Antibody Fv variants against N-acetylglutamate synthase

The target was N-acetylglutamate synthase from Actinomycetes: MARSLDGLVLVPVADQAPGQVGTRTRFTYHEKDGEIWAGYAGGDVVRGHLVGTREGDRLDFRYVQLKRDGTTSSGHCVSTVVELPDGRVRLEESWEWESQPGSGTSVVEQVTEHDS

The starting Fv, numbered sequentially along each chain, was: VH: QVQLVQSGAEVKKPGSSVKVSCKASGYILSLYDLHWVRQAPGQGLEWMGEIIIDFDITDYNQRFKGRVTITADESTSTAYMELSSLRSEDTAVYYCARIKSIFEPYLLIWGQGTLVTVSS VL: DIVMTQTPLSLSVTPGQPASISCRSSQSLLDSDGKTYLHWYLQKPGQSPQLLIYEASNRASGVPDRFSGSGSGTDFTLKISRVEAEDVGVYYCMQNVDKPVTFGQGTKLEIK

Here is the predicted structure of the unmutated complex.
Amino acid sequence: MARSLDGLVLVPVADQAPGQVGTRTRFTYHEKDGEIWAGYAGGDVVRGHLVGTREGDRLDFRYVQLKRDGTTSSGHCVSTVVELPDGRVRLEESWEWESQPGSGTSVVEQVTEHDS
Amino acid sequence: QVQLVQSGAEVKKPGSSVKVSCKASGYILSLYDLHWVRQAPGQGLEWMGEIIIDFDITDYNQRFKGRVTITADESTSTAYMELSSLRSEDTAVYYCARIKSIFEPYLLIWGQGTLVTVSS
Amino acid sequence: DIVMTQTPLSLSVTPGQPASISCRSSQSLLDSDGKTYLHWYLQKPGQSPQLLIYEASNRASGVPDRFSGSGSGTDFTLKISRVEAEDVGVYYCMQNVDKPVTFGQGTKLEIK
């Protein structure tokens, strides 16, 4: 079981995600007793929240976000927690929108430029 | 009155760190993103980074890579910018600045500035 | 990084005469929300920057109507219809459509 997500800052890996979340989007994850939540912002996202559960290395959560144009969107994501050789955390995400059509995959990783 | 009041001028040696404070009054600190901008003597404005205080999300200008840390303490209504490994080129006036609002994120409210002088 | 280029870098104006400052960006500042993320600031001698114009053309609160902004895409202009002594300082354009936030080099306005 990979390490706790509590207090970790993660960013998208741009080369793998065709979605609307760019490399400027930052996620601050929290975890307690199998519960996970995060706030996120950056790029086109003014404010985003996610809440869900962790079972082993599997995350199952819903998210909602407010974009700069004032629209909202929401979806469901199942992520796999992966520990990289250097000790950083990677989340391999399988998401689908619930507010609109569309689904995909993406990867977010713990930041490397500053230990958070 | 909405205002940002910064800590006083500092003189530092190369290789040391400086931590500049920015105290908010007249509003709740965590409701607005806060930015840091510096200005070397006789030079233009340079963006250092920002904090989305409510989420504790920071974004830094890569030019400062690893040397800048922005934090906030809601209990004292004070934000901080710390710059480490100081060089003479870091001599500047440092400003904190608050956005207008989340949909109008241009910088509206500015602190008075803090002169940091780095000299041997 | 989006490069912001101001011209001229220095401007000397007789009181009562107009002034014009150009700002050009290396990329469009128009976002998908239909807003243009270009703003103008004035830094008077010894003071912090103060907002003059937001989103290319909107005057900030308390800014006299002799200041106007125009332009779109990558090419923007700040105009002062009749320069007054209190207008002395350095003018900066700024973009915040993308990070890092970047400023033009500044245009110093002086009175002849």

All structures and binding effects here were predicted, and experiments might show otherwise.

The first mutant, heavy F103L, outperformed the starting design in silico by a wide margin and became the current lead. In CDR-H3, phenylalanine had rested against target Leu66 and Gly70. Leucine kept both contacts and also reached target Arg68, suggesting that a branched aliphatic side chain fitted this surface better than a flat ring. Elsewhere, heavy Phe55 gained a backbone hydrogen bond to target Thr28, while heavy Asp59 lost its salt bridge to target Arg26.

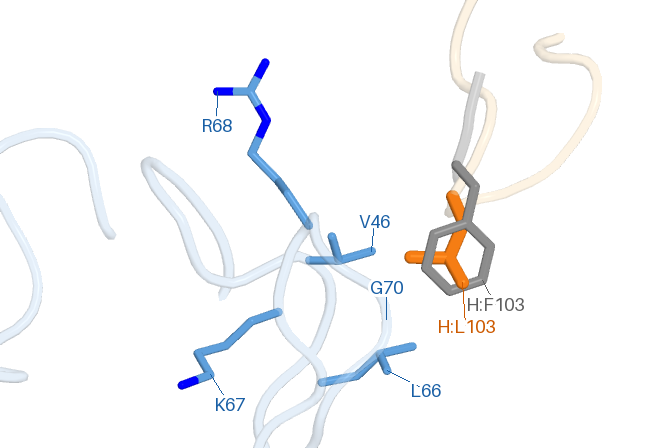
Heavy F103L, with the old side chain gray, the new one orange, and target residues including Leu66, Arg68 and Gly70 blue. Each close-up shows one of several predicted models, with close polar atoms joined by dashes; the description keeps to bonds found in a majority of the models.

Heavy F55A+I57K+L103F was expected to be a far weaker binder than the current lead. No reliable bound structure emerged. The substitutions removed a CDR-H2 ring lying against target Gly39, Tyr40, Arg47 and His49, placed a positive charge near target Arg26, and restored heavy Phe103. Each could have contributed.

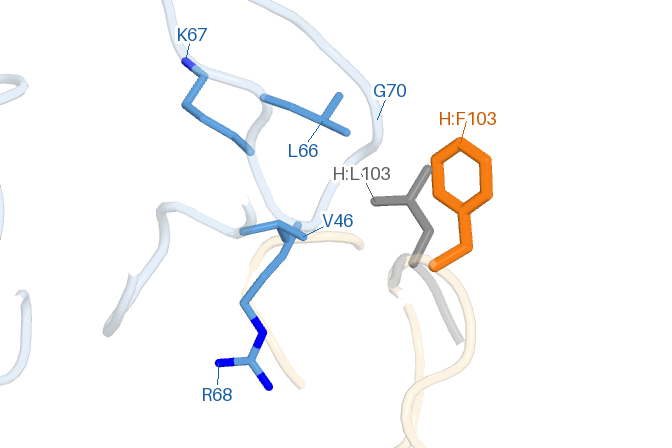
Heavy L103F, laid onto the earlier design's pose, beside target Leu66, Arg68 and Gly70.

Heavy L103S was predicted to diminish binding sharply, and the Fv could not be placed with confidence. Serine is small and polar, so it probably could not replace the packing of leucine against target Leu66, Arg68 and Gly70.

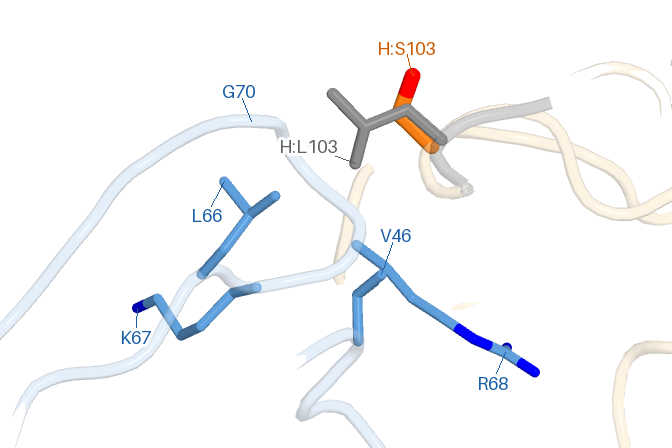
Heavy L103S with target Val46, Leu66, Arg68 and Gly70.

Light V97Q was predicted to be tolerated without benefit and was not kept. Valine and glutamine alike only grazed target Arg68 from CDR-L3, which may explain why a longer, more polar side chain mattered so little.

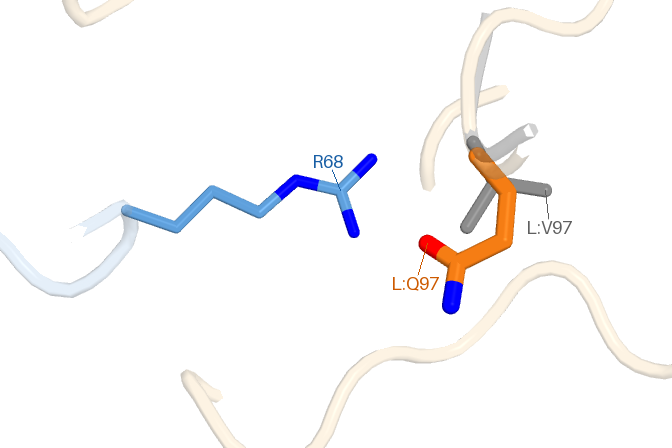
Light V97Q beside target Arg68.

Heavy I57D underperformed the current lead in silico. The CDR-H2 isoleucine had lain against target Arg26 and Tyr40. Aspartate exchanged that packing for a salt bridge to the same arginine, and the backbone hydrogen bond from heavy Phe55 to target Thr28 disappeared. The charge pair apparently did not repay these losses.

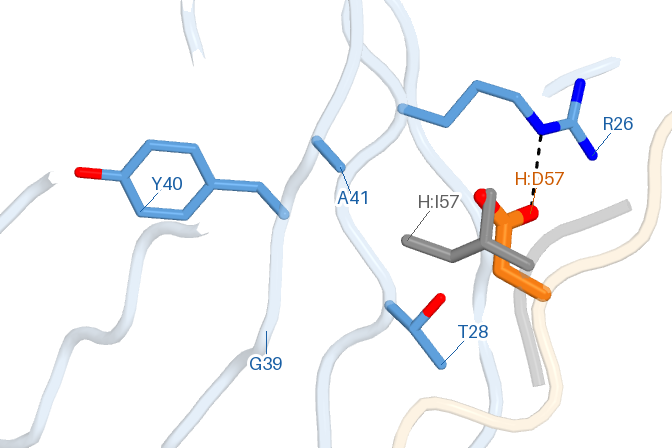
Heavy I57D with target Arg26, Thr28 and Tyr40.

Heavy D33M, in CDR-H1, was predicted to be severely damaging. Aspartate had formed a salt bridge with target Arg47, which uncharged methionine cannot do. The missing charge was the likely cause, although the mutant gave no dependable complex to inspect.

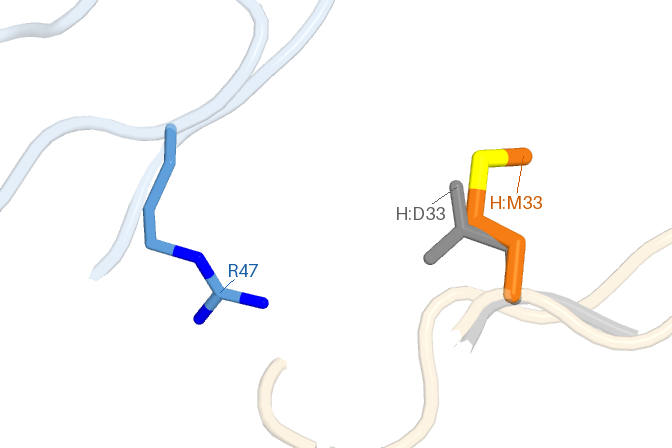
Heavy D33M beside target Arg47.

The combination heavy F55Q + light Y37Q + light D98Y was expected to hurt binding badly. Heavy Gln55 made hydrogen bonds to target His49 and the backbone of target Tyr40 and Gly48, but gave up most of the ring's packing. In CDR-L1, light Gln37 lost the tyrosine's contact with target Arg68, and in CDR-L3, light Tyr98 lost the aspartate's salt bridge to target Arg24. The new hydrogen bonds seemed insufficient compensation, though no single substitution could be blamed.

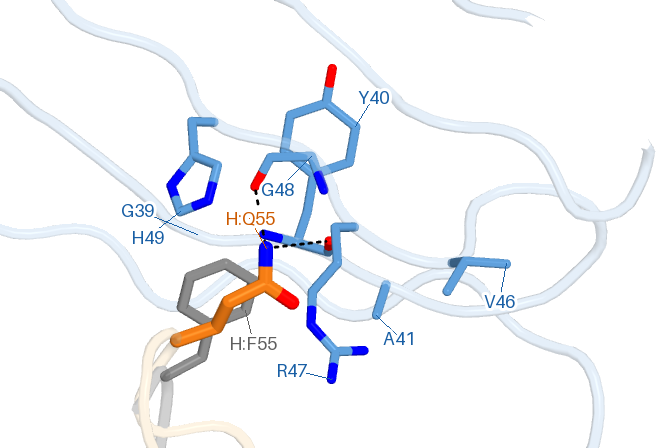
Heavy F55Q with target Tyr40, Arg47, Gly48 and His49.

With heavy F55W, the Fv was expected to be a weaker binder. Tryptophan still covered target Gly39, Tyr40 and Arg47 and added Gly48, but lost the contact with target His49 and the backbone hydrogen bond to target Thr28. The larger ring may have seated the loop less well against these strands.

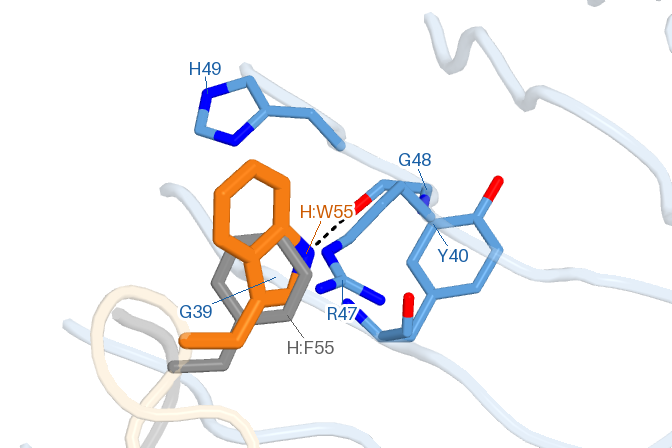
Heavy F55W with target Gly39, Tyr40, Arg47, Gly48 and His49.

Heavy D33W + heavy I52Y + light D33W greatly underperformed in silico, leaving the binding mode uncertain. Bulky aromatics replaced the heavy aspartate paired with target Arg47, a CDR-H2 isoleucine that skimmed target Ala41 and Arg47, and a CDR-L1 aspartate touching target Asp69. Losing the salt bridge was a plausible cause, given heavy D33M, but crowding could also have contributed.

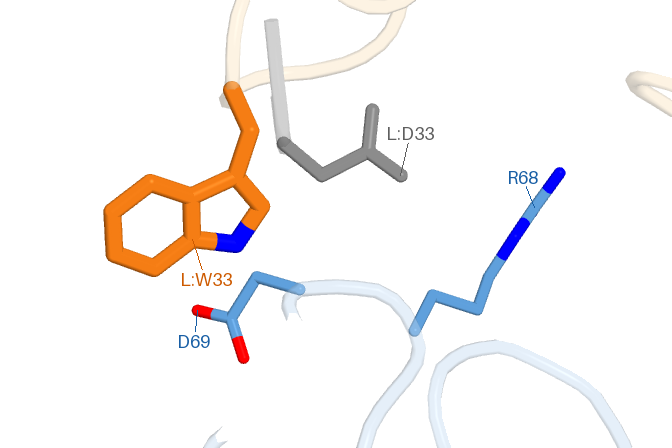
Light D33W, laid onto the earlier design's pose, beside target Arg68 and Asp69.

Heavy I57V was predicted to diminish binding. Valine, one carbon smaller, still met target Tyr40 but no longer reached target Arg26. Nearby, heavy Phe55 lost its packing on target Tyr40, and its backbone hydrogen bond to target Thr28 passed to heavy Asp56. The full reach of isoleucine appeared to matter.

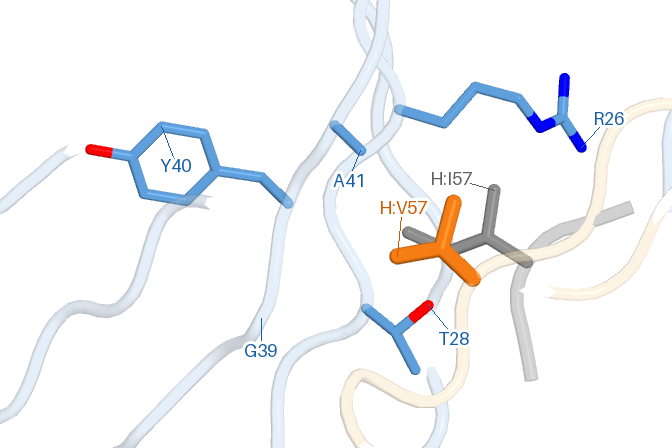
Heavy I57V with target Arg26, Thr28 and Tyr40.

Heavy T58Y + heavy I102W + light D33Q roughly matched the current lead in silico and was not carried forward. Heavy position 58 remained at the fringe of target Arg26, and light position 33 stayed against target Asp69. In CDR-H3, tryptophan kept the isoleucine's contacts with target Val46 and Arg47 but lost Leu66. Heavy Asp33 gave up its salt bridge to target Arg47 as heavy Asp54 formed one, so gains and losses may have cancelled.

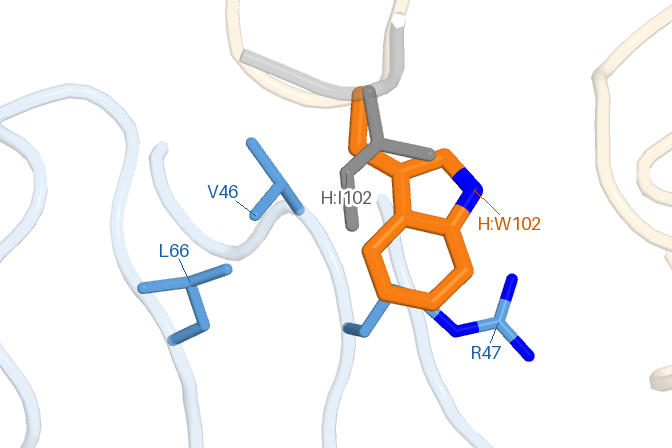
Heavy I102W with target Val46, Arg47 and Leu66.

Light D31Y was predicted to boost binding and joined heavy F103L in the current lead. The CDR-L1 aspartate had formed a salt bridge with target Arg68, but had also sat close to the like charge of target Asp44. Tyrosine made a hydrogen bond to that aspartate and lay against the arginine. Relieving the repulsion while engaging both residues probably outweighed the lost salt bridge.

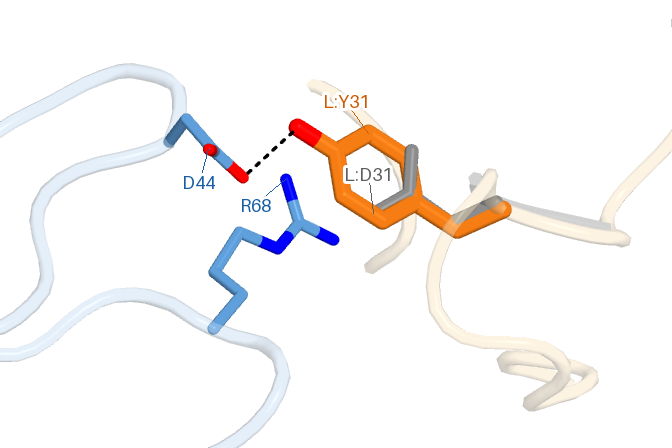
Light D31Y with target Asp44 and Arg68.

Heavy I57Y was expected to hurt binding relative to this new lead. Tyrosine retained contact with target Arg26 but packed against target Ala41 in place of Tyr40. Like aspartate and valine, it failed to pack on both of the isoleucine's partners, which suggested a shared reason for their results.

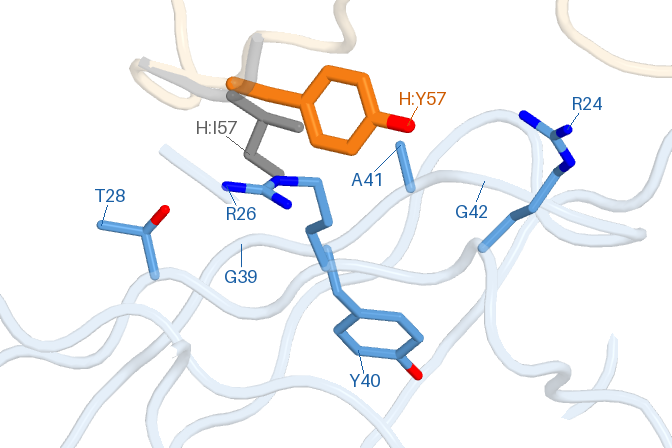
Heavy I57Y with target Arg26, Tyr40 and Ala41.

Heavy L103K was predicted to be highly damaging. Leucine had nestled among target Val46, Leu66, Arg68 and Gly70, whereas lysine made no consistent contact. A positive charge was presumably ill suited to a nonpolar patch bordered by arginine.

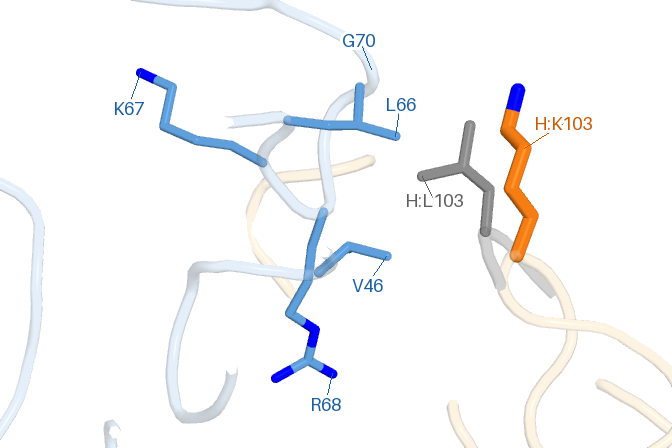
Heavy L103K with target Val46, Leu66, Arg68 and Gly70.

Heavy D33G + heavy I102T + light D98L was expected to be a much weaker binder, and no trustworthy complex was obtained. The mutant removed the acidic partners of target Arg47 and Arg24 and put a smaller, polar residue where isoleucine had covered target Val46 and Arg47. These effects could not be separated.

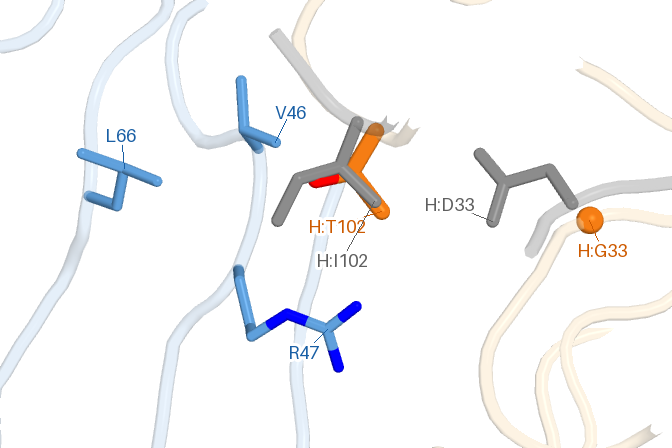
Heavy I102T and heavy D33G with target Val46, Arg47 and Leu66.

Heavy F55L + light D33N + light K99P was predicted to be advantageous and became the current lead. Heavy Leu55 kept the packing on target Gly39, Tyr40 and Arg47, though not the contacts with target His49 and Thr28. Light Asn33 stayed against target Asp69, now without a negative charge, and added a hydrogen bond to the backbone of target Arg68. In CDR-L3, lysine had only brushed target Arg24, while proline packed against it and made a backbone hydrogen bond. Removing like charges may have helped, but none of these substitutions was tested alone.

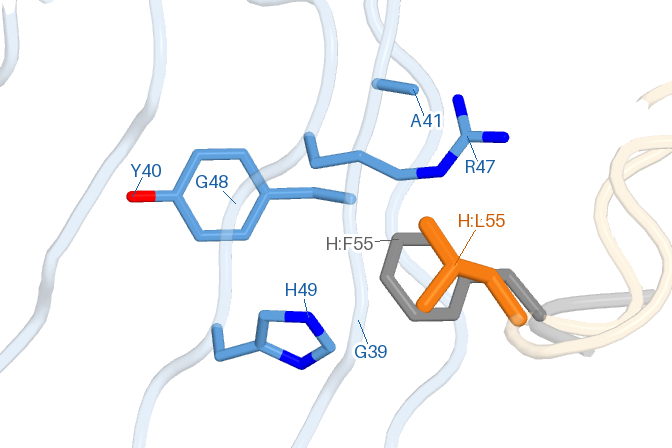
Heavy F55L with target Gly39, Tyr40, Arg47 and His49.

The best design overall carried heavy F55L+F103L and light D31Y+D33N+K99P. It far outperformed the start in silico, with a confidently modelled interface. Its sequence was: VH: QVQLVQSGAEVKKPGSSVKVSCKASGYILSLYDLHWVRQAPGQGLEWMGEIIIDLDITDYNQRFKGRVTITADESTSTAYMELSSLRSEDTAVYYCARIKSILEPYLLIWGQGTLVTVSS VL: DIVMTQTPLSLSVTPGQPASISCRSSQSLLYSNGKTYLHWYLQKPGQSPQLLIYEASNRASGVPDRFSGSGSGTDFTLKISRVEAEDVGVYYCMQNVDPPVTFGQGTKLEIK

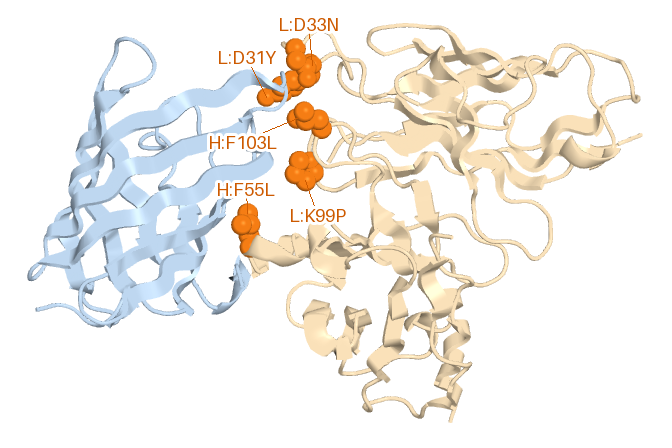
The final complex, with the target pale blue, the Fv pale orange, and side chains that differ from the start as orange spheres.

Taken together, the predictions favored closely fitted aliphatic side chains on the heavy chain. Leucine was preferred at heavy 103, against target Leu66, Arg68 and Gly70, and isoleucine at heavy 57, spanning target Arg26 and Tyr40. Heavy Ile102 covered target Val46 and Arg47, and the leads carried phenylalanine or leucine at heavy 55, over target Gly39 and Tyr40. An acid was favored at heavy 33, facing target Arg47. On the light chain, the predictions favored neutral residues that could pack and hydrogen bond around target Arg68, most clearly Tyr31. Light Asn33, and light Pro99 against target Arg24, had support only as part of a combination.

The predictions disfavored phenylalanine, serine or lysine at heavy 103, a smaller, charged or aromatic residue at heavy 57, tryptophan at heavy 55, and removal of heavy Asp33. Although the site was rich in arginine, an acid was not always its preferred partner: salt bridges fared worse than packing where they cost a nonpolar contact or brought a carboxylate close to target Asp44.